Engineer: The target is malonyl-S-ACP:biotin-protein carboxyltransferase MADC from Malonomonas rubra.

Target sequence: AKWTELQDKSFLEATARERAVGIVDEGTFTEFCGPFDKIYSPHLPLMGEAIEYDDGLVAGVGKIGKKPIFVISQEGRFIGGSIGEVSGAKMVKTIQLASDLYEEMVSEKPDLPEEMRPAVVISFETGGVRLHEANAGLLAHAEVMDQIQNCRGRVPIISLIGSRVGCFGGMGFVAAATDVIIMSQFGRLGLTGPEVIEQEMGKDEFDASDRALVYRTTGGKHKYIIGDCNYLAADSIRSFRETTTAVLQKPMEEIETFRRIGSMEKIKEQIELVKLSVSLKPKDSMDVWAHAGNENPESLINMTLDEFLAQAKRLKA

Starting nanobody sequence: EVQLVESGGGVVQPGRSLRLSCAASGFTFSSWYMHWVRQAPGKGLEWIGYIYHSGRTFYNPSLKSLVTISRDDSTNTLYLQMNSLRAEDTAIYYCAKGTPLYEALTKGRSFDYWGKGTLVTVSS

Backbone model:
Amino acid sequence: AKWTELQDKSFLEATARERAVGIVDEGTFTEFCGPFDKIYSPHLPLMGEAIEYDDGLVAGVGKIGKKPIFVISQEGRFIGGSIGEVSGAKMVKTIQLASDLYEEMVSEKPDLPEEMRPAVVISFETGGVRLHEANAGLLAHAEVMDQIQNCRGRVPIISLIGSRVGCFGGMGFVAAATDVIIMSQFGRLGLTGPEVIEQEMGKDEFDASDRALVYRTTGGKHKYIIGDCNYLAADSIRSFRETTTAVLQKPMEEIETFRRIGSMEKIKEQIELVKLSVSLKPKDSMDVWAHAGNENPESLINMTLDEFLAQAKRLKA
Amino acid sequence: EVQLVESGGGVVQPGRSLRLSCAASGFTFSSWYMHWVRQAPGKGLEWIGYIYHSGRTFYNPSLKSLVTISRDDSTNTLYLQMNSLRAEDTAIYYCAKGTPLYEALTKGRSFDYWGKGTLVTVSS
């Protein structure tokens, strides 16, 4: 399809590939394919055995202006967008390549212009970890978090959430760790993932399908109002592209101020808080949060990450 | 100007090990990723592997167990350690400076500069 027609396409209805191609400048997207025998990059052949096919994840690099943009775009039509071994490895390597490129550019030009700084854009569409590959999927989450930390202060990472499946499970946690979150009104984001809880606690203790724990309030307008995402875009590839472009024109120092989770210690605290809340029955968790000084359970669901962690500290005391 | 000079080649018996060196100059060696490639008589180029400035390595899967790439940034030297050599490892071995990463990822061109090579002959 023509790139210009793609710009008016609903972000919600688009495929992962349409989202990826449409976010970057016309004609600039190069997809990292599997098998990688057609691509002679020294990095891509070594990805090939674990990345024989897209595994529901489109990865590549393009440009917005002079800025190289590494794109990761999940496809919910493929096993609900769940993260397995291949898709996890693909995500990790793509982020790693972005930081590698930054290091190369700075070593050649220590005063690298901001307009040339590489960035990562992740279009989420996932319910979480693929259960039949749960160990590999969970390891991939940890490795992605490591790469996000490696990029901090150097390579901005922008999350896009407007797809049909939304961003749930461990990937909600990953999205929260990126620098900037852009949502549409149709985007759904769970900041704590039931599948992460299930992997940590065991299925008998916590059922990831429990609606009371997962599906209170996830929508983009709501998330924007409460500060859980930084920007609200219309449901079009154009709107997400324009918003992404505007964010990436900002200096890295300013982009860092949008970050919801500032350190790996805060990420670990969020994991511990999720574990604490699961130790209660789903209904009891809402009751506990209401008791902790909130007028109704909906305010607990709407808290920022920092506010949620502060409440968790009081509950543990 | 970029110069890459391979050394350490020669005649070696099957089953033995050999270490090749590549002296680099004309660029900031410590900032660049480097490759080893080889060309057997009458054959095309075969990529052996590369090493990043961080020391992280990646190898051709068919050669992974037989080779080790290392670097010494203090002497601007790239190394290729080869073990359990066989007659089929007879080739001219080249080191190469990697293409800027963006170009490599988008245009499929892996090397900008490479040396004259050093001949390794594995013969009993």
């Amino acid at each position: 399809a023509k790139w210009t027609e793609l710009q008016d396409k609903s972000f919600l209805e688009a495929t992962a590939r349409e989202r990826a191609v449409g976010i970057v400048d016309e004609g600039t997207f190069t997809e990292f394919c599997g098998p990688f025998d057609k691509i002679y990059s020294p990095h891509l052949p070594l990805m090939g055995e674990a990345i024989e096919y897209d595994d529901g994840l489109v990865a590549g690099v393009g440009k917005i202006g002079k800025k190289p943009i590494f794109v990761i775009s999940q496809e919910g039509r493929f096993i609900g967008g769940s993260i397995g071994e291949v898709s996890g490895a693909k995500m990790v390597k793509t982020i790693q390549l972005a930081s590698d490129l930054y290091e190369e550019m700075v070593s050649e030009k220590p005063d690298l212009p901001e307009e040339m700084r590489p960035a990562v854009v992740i279009s989420f569409e996932t319910g979480g970890v693929r259960l039949h590959e749960a160990n590999a999927g969970l390891l991939a989450h940890a490795e992605v978090m490591d790469q996000i930390q490696n990029c901090r202060g150097r390579v901005p990472i922008i999350s896009l959430i407007g797809s049909r499946v939304g961003c749930f499970g461990g990937m909600g946690f990953v999205a929260a760790a990126t620098d900037v979150i852009i949502m549409s009104q149709f985007g759904r984001l769970g900041l704590t993932g039931p599948e992460v809880i299930e992997q940590e606690m065991g299925k008998d203790e916590f059922d990831a399908s429990d609606r009371a724990l997962v599906y209170r309030t996830t929508g983009g307008k709501h998330k924007y109002i409460i500060g859980d995402c930084n920007y609200l875009a219309a449901d079009s590839i154009r709107s997400f592209r324009e918003t992404t472009t505007a964010v990436l024109q900002k200096p890295m120092e300013e982009i860092e101020t949008f970050r919801r989770i500032g350190s790996m210690e805060k990420i670990k605290e969020q994991i511990e808080l999720v574990k604490l809340s699961v130790s209660l029955k789903p209904k009891d968790s809402m009751d506990v949060w209401a008791h902790a000084g909130n007028e109704n359970p909906e305010s607990l669901i709407n808290m920022t990450l920092d506010e949620f962690l502060a409440q968790a500290k009081r509950l543990k005391a | 100007e970029v110069q890459l000079v391979e050394s350490g080649g020669g005649v070696v018996q099957p089953g033995r090990s050999l270490r090749l060196s590549c002296a680099a100059s004309g660029f900031t060696f410590s900032s660049w990723y480097m490759h080893w490639v080889r060309q057997a008589p009458g054959k095309g180029l075969e990529w052996i592997g590369y090493i990043y400035h961080s020391g992280r390595t990646f190898y051709n899967p068919s050669l992974k167990s037989l080779v080790t790439i290392s670097r010494d940034d203090s002497t601007n030297t790239l190394y290729l350690q080869m073990n359990s050599l066989r007659a089929e490892d007879t080739a001219i071995y080249y080191c190469a400076k990697g293409t800027p990463l963006y170009e490599a990822l988008t245009k499929g061109r892996s090397f900008d500069y490479w040396g004259k090579g050093t001949l390794v002959t594995v013969s009993s």

Analyst: All structures and binding outcomes here are computed predictions, not measurements.

Engineer: Characterise the effect of the binder edits W32Y+K97R.

Analyst: Neutral: predicted binding is about the same. Binder W32, in CDR1, rests against target E104 and E108, whereas the smaller tyrosine finds no stable partner. CDR3 position 97 has none with either side chain. The starting design remains the incumbent.

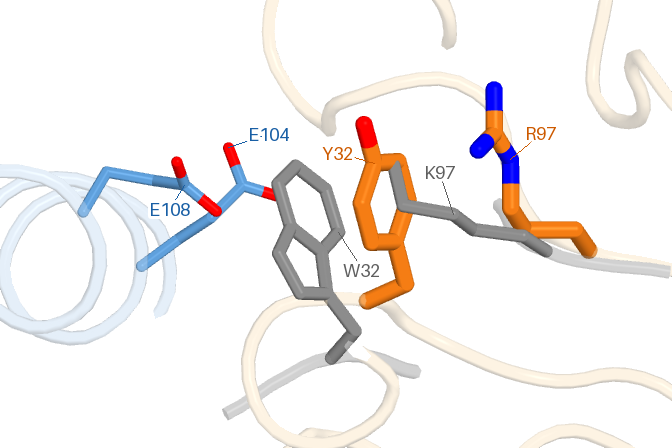
W32Y+K97R, with old side chains in gray, new ones in orange, and target E104 and E108 in blue. The close-ups each come from a single predicted structure, whose polar contacts are dashed; some don't hold up in repeat predictions, and the text doesn't count them.

Engineer: What's the binding outcome of W32Y+R109L?

Analyst: No meaningful shift is predicted, so neither edit is kept. The binder repositions, and its Y32 only grazes target E108. In CDR3, L109 meets target P45 and L46, where arginine had no lasting contact. Gain and loss may cancel.

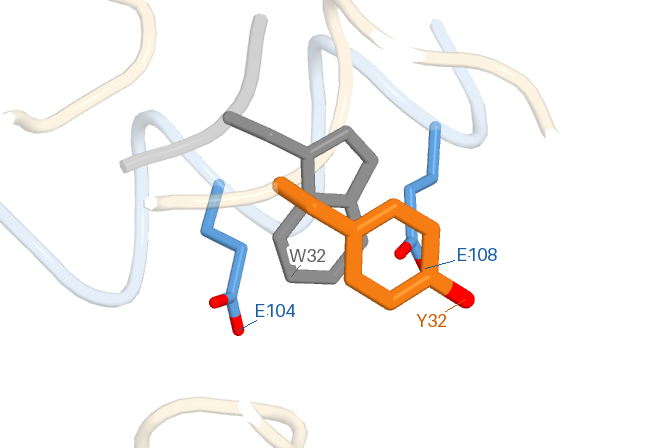
W32Y with target E104 and E108.

Engineer: Would W32F hurt how this binder sticks?

Analyst: No, likely no real effect in the prediction, and the incumbent stays. Phenylalanine keeps target E108 but loses E104, while a changed pose lets binder S31 hydrogen-bond to target S107 and E108. Tryptophan appears dispensable here.

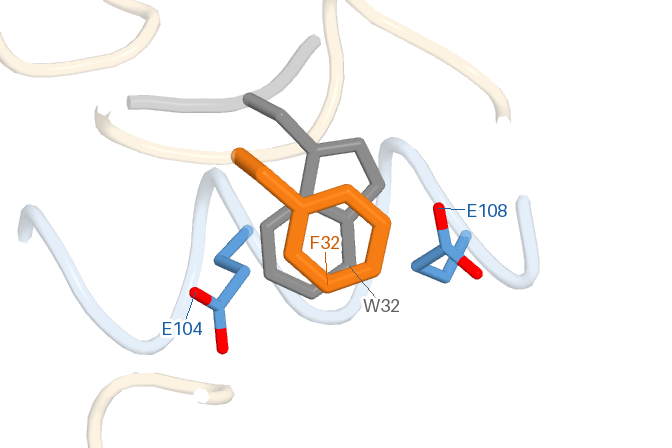
W32F with target E104 and E108.

Engineer: How would you characterise W32Y+Y33W?

Analyst: Favourable: modelled binding improves, making this the incumbent. Binder Y33 only brushed target E104, whereas W33 lies against target L46. The pose moves, with binder Y32 retaining target E108 and binder S31 hydrogen-bonding to target S107. A large ring against leucine plausibly helps, though this step doesn't isolate it.

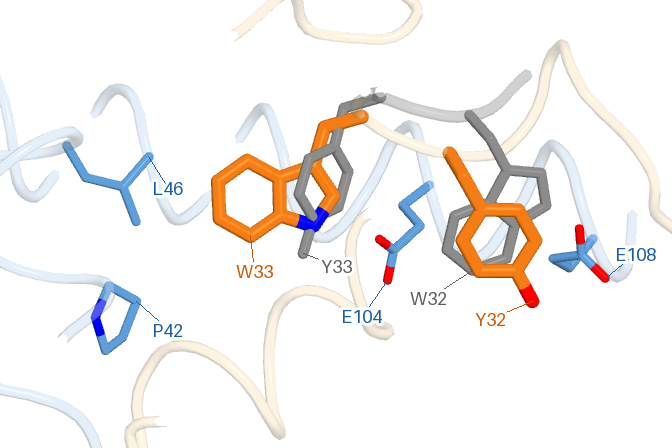
W32Y+Y33W with target P42, L46, E104 and E108.

Engineer: What comes of W33Y+H35G?

Analyst: A large predicted reduction, so the incumbent holds. The binder, whose W33 lay against target L46, can no longer be placed reliably. Its H35 had no stable target contact, but glycine there may remove support for the binding loops.

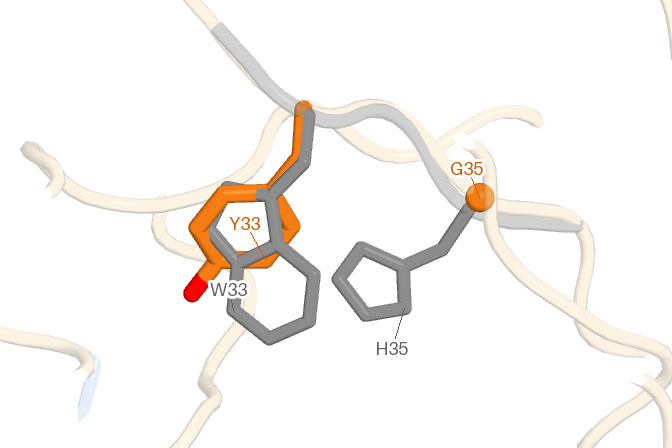
W33Y+H35G, with the old binder laid onto the new pose.

Engineer: Would W33Y+T106M hurt?

Analyst: Yes, it's predicted to hurt badly, and both edits are dropped. Binder T106, in CDR3, skims target T30 and V61, while methionine presses against target V61, K63 and P68. The pose changes and binder position 33 loses target L46. Binder S31, Y32 and H53 also lose contacts with target S107, E108 and E103, respectively. The added bulk may lever the binder away from that helix.

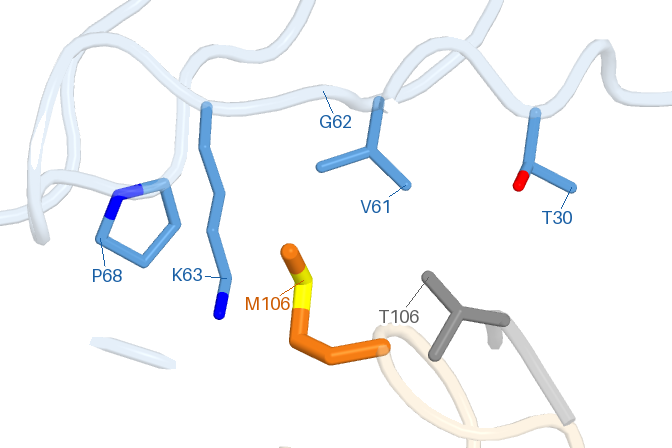
T106M with target T30, V61, G62, K63 and P68.

Engineer: Characterise W33Y+R109K.

Analyst: Favourable: computed binding improves, and the incumbent is now the start plus W32Y+R109K. Binder Y33 keeps tryptophan's contact with target L46 and adds a hydrogen bond to target D100. Binder Y32 and Y52 gain hydrogen bonds to target E108 and E103, so tyrosine hydroxyls seem to suit this acidic helix. Binder K109 gives up arginine's faint contacts with target Y40 and P42. One possible liability appears: binder R56 sits near target K93, and both are positive.

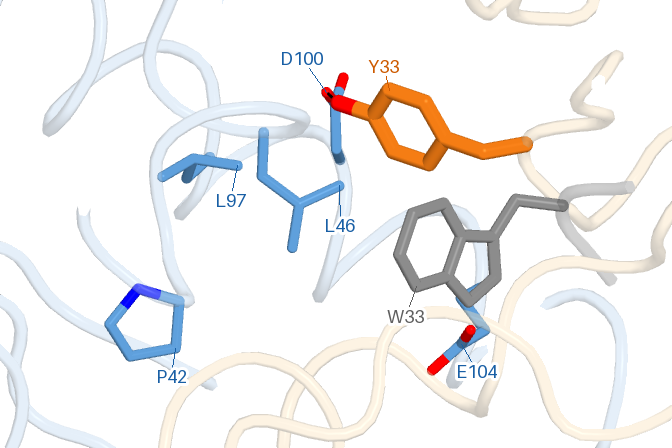
W33Y with target P42, L46, L97, D100 and E104.

Engineer: What's the outcome of G98A+K109R?

Analyst: A large reduction in predicted binding, so neither carries forward. These CDR3 positions make no stable target contact before or after, which suggests an indirect effect, perhaps on loop shape. Binder Y33 loses its hydrogen bond to target D100, binder Y32 leaves target E104, and binder Y52 switches its hydrogen bond from target E103 to D100.

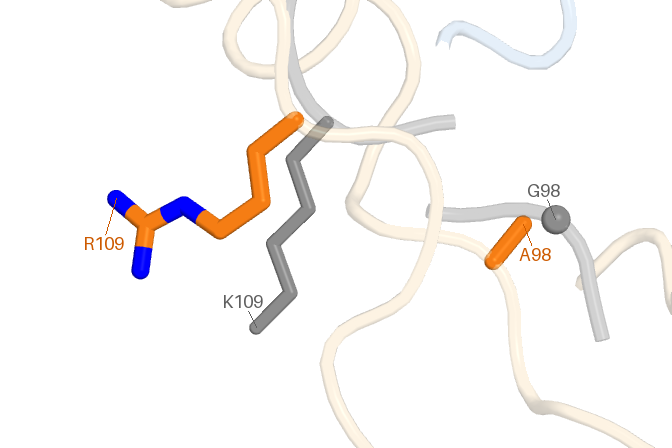
The binder edits G98A+K109R.

Engineer: Would T28I+K109R weaken binding?

Analyst: Yes, it's predicted to, and the incumbent stands. In CDR1, isoleucine sits against target E108, which threonine hardly reached, but a hydrocarbon offers a carboxylate no polar partner. Binder R109 stays unengaged, and binder Y52 loses its hydrogen bond to target E103. Neither edit can be blamed alone.

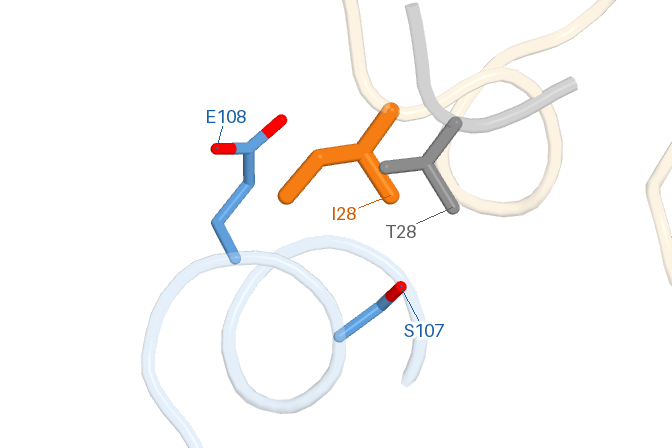
T28I with target S107 and E108.

Engineer: Describe the effect of L105I+K109R.

Analyst: Unfavourable: modelled binding suffers greatly, so the pair is discarded. Binder L105, in CDR3, nestles against target F32, L46 and F70, with a backbone hydrogen bond to target H43. Isoleucine keeps both phenylalanines and touches target H43 and V61, but loses L46 and that bond. Binder L101 also leaves target L97, and binder Y52 loses its bond to target E103. With binder R109 still unengaged, isoleucine's branching near the backbone may be a poor fit for this hydrophobic patch.

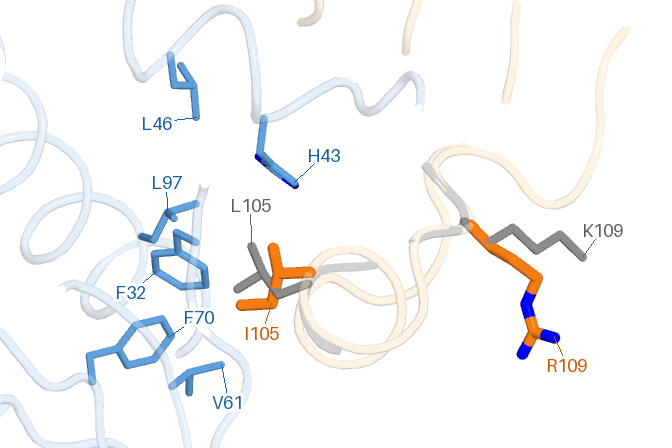
L105I+K109R with target F32, H43, L46, V61, F70 and L97.

Engineer: What does S31G+K109R do to binding?

Analyst: No meaningful shift is expected, and the incumbent is unchanged. Binder S31's hydrogen bond to target S107 gives way to glancing contacts with target E104 and S107. Binder R109 finds no partner, and binder Y52 again loses its bond to target E103. That suggests neither K109R nor this lost bond alone explains the preceding setbacks.

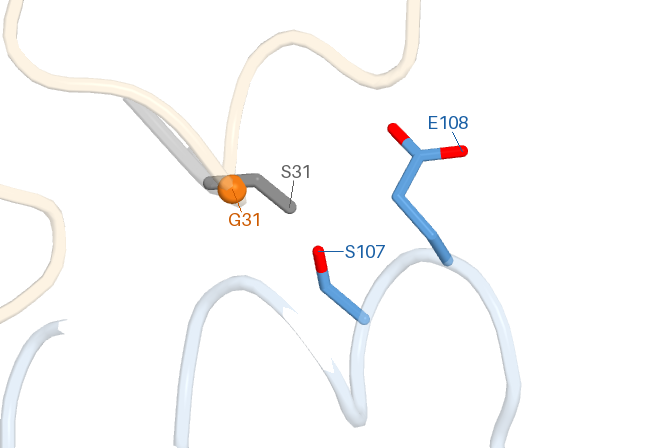
S31G with target S107 and E108.

Engineer: Would S30T+K109R hurt?

Analyst: Probably, though the prediction is uncertain, and the incumbent stays. Binder T30 just reaches target S107, where serine had no stable contact, and binder R109 remains free. The binder resettles, gaining a hydrogen bond from its S31 to target E108, while its Y33, Y50 and F58 come away from target L46, P45 and G48.

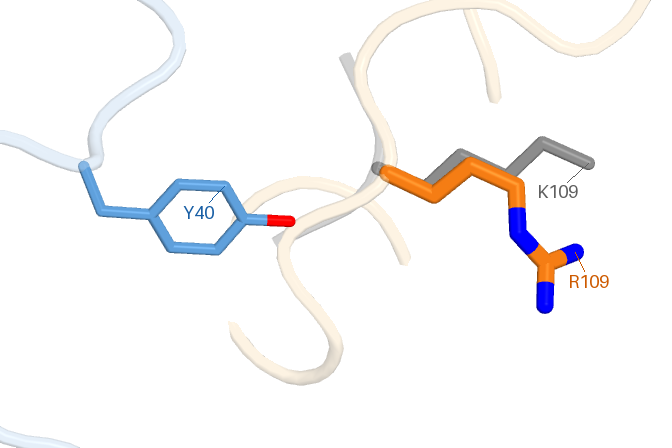
K109R with target Y40.

Engineer: Characterise T28R+F58E+G98H.

Analyst: Favourable: predicted binding improves, and all three edits join the incumbent. Where binder T28 only grazed target E108, R28 lies along target S107 and E108 and hydrogen-bonds to the S107 backbone. In CDR2, F58 leaned on target G48 and E49, whereas E58 forms a salt bridge with target K93. Binder H98, like the glycine, has no stable contact.

The pose shifts, with binder S31 bonding to target E108, binder Y33 leaving target L46, and binder W47 and Y50 leaving target P45. Better charge matching along the helix may outweigh the lost loop packing, but the edits' shares can't be separated.

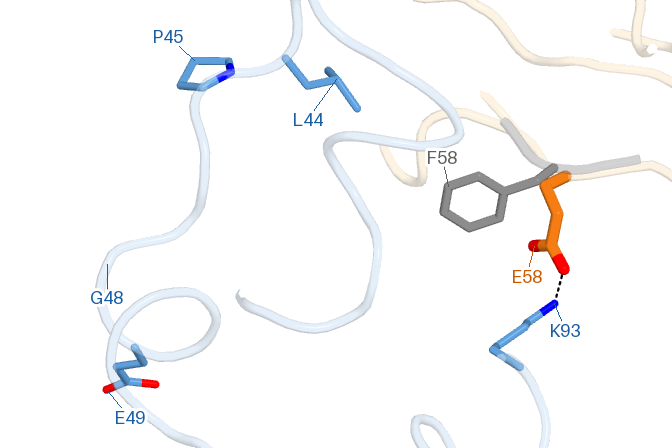
F58E with target L44, P45, G48, E49 and K93.

Engineer: What's the binding outcome of T106H?

Analyst: A large predicted reduction, so it isn't kept. Threonine lightly touches target T30 and V61, but with histidine no reliable pose emerges, leaving no contacts to interpret. Together with the step containing T106M, this suggests there is little room here.

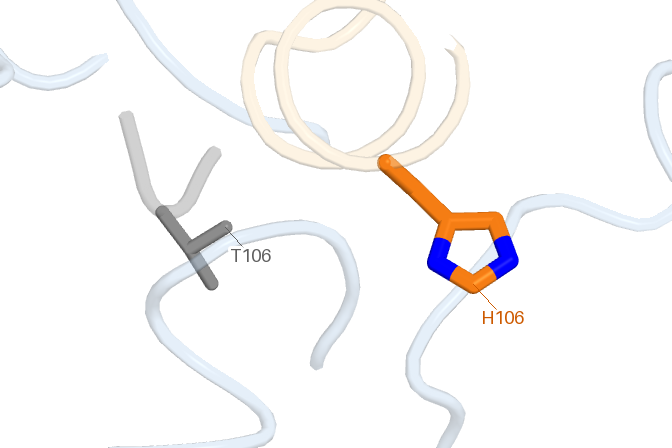
T106H, with the old binder laid onto the new pose.

Engineer: Would S30Q+Y50W+Y52R hurt how the binder sticks?

Analyst: Yes, it's predicted to hurt, and the incumbent remains. Binder Q30 skims target S107 as serine did, and binder W50 reaches target H43 where tyrosine had no partner. Binder R52 forms salt bridges with target D100 and E103, replacing tyrosine's packing and hydrogen bonds there, while binder H53 loses its bond to target E103. Charge pairing may not repay the lost ring, although the other edits could contribute.

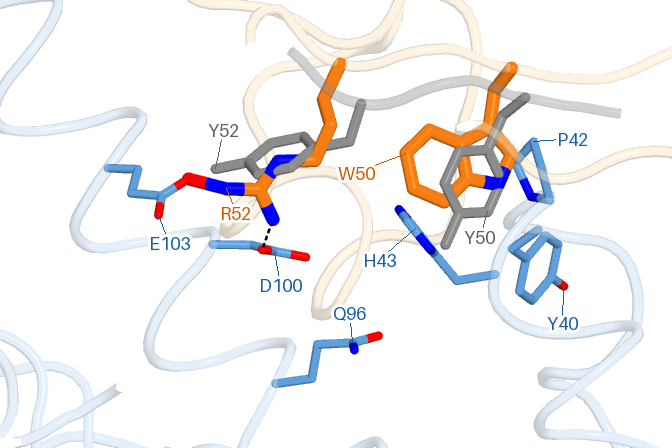
Y50W+Y52R with target Y40, P42, H43, Q96, D100 and E103.

Engineer: Which design is best overall?

Analyst: The one carrying T28R+W32Y+F58E+G98H+R109K. It is predicted to bind far better than the start, with a confidently modelled interface.

Final sequence: EVQLVESGGGVVQPGRSLRLSCAASGFRFSSYYMHWVRQAPGKGLEWIGYIYHSGRTEYNPSLKSLVTISRDDSTNTLYLQMNSLRAEDTAIYYCAKHTPLYEALTKGKSFDYWGKGTLVTVSS

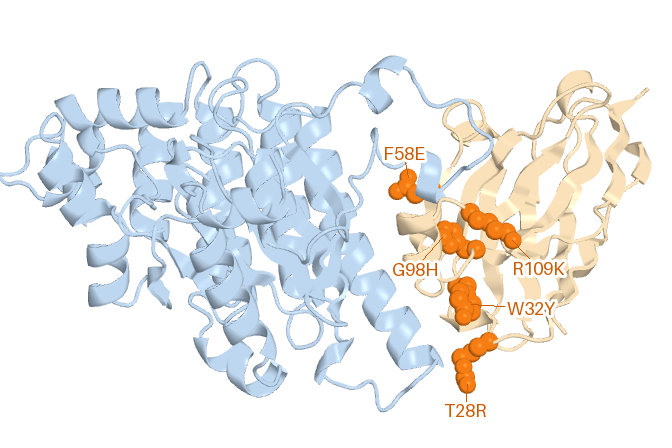
The final complex, with the target pale blue, the binder pale orange and side chains that differ from the start as orange spheres.

Engineer: What does this target want from a binder?

Analyst: The predictions favour polar partners along the target helix from K93 to E108. Binder Y32, Y33 and Y52 offer rings and hydrogen bonds to target E108, D100 and E103, supported by binder R28, S31 and H53. Complementary charges pair binder R56 with target D100 and binder E58 with target K93.

They also favour hydrophobic side chains in CDR3: binder L101 against target L97 and L101, binder Y102 against target V61, K63 and P68, and binder L105 against target F32 and F70.

They argue against bulk at binder position 106. H35G, G98A, L105I, T28I and Y52R also warrant caution, though each appears only alongside other edits. An added contact seems worth little if it unsettles those already holding the helix.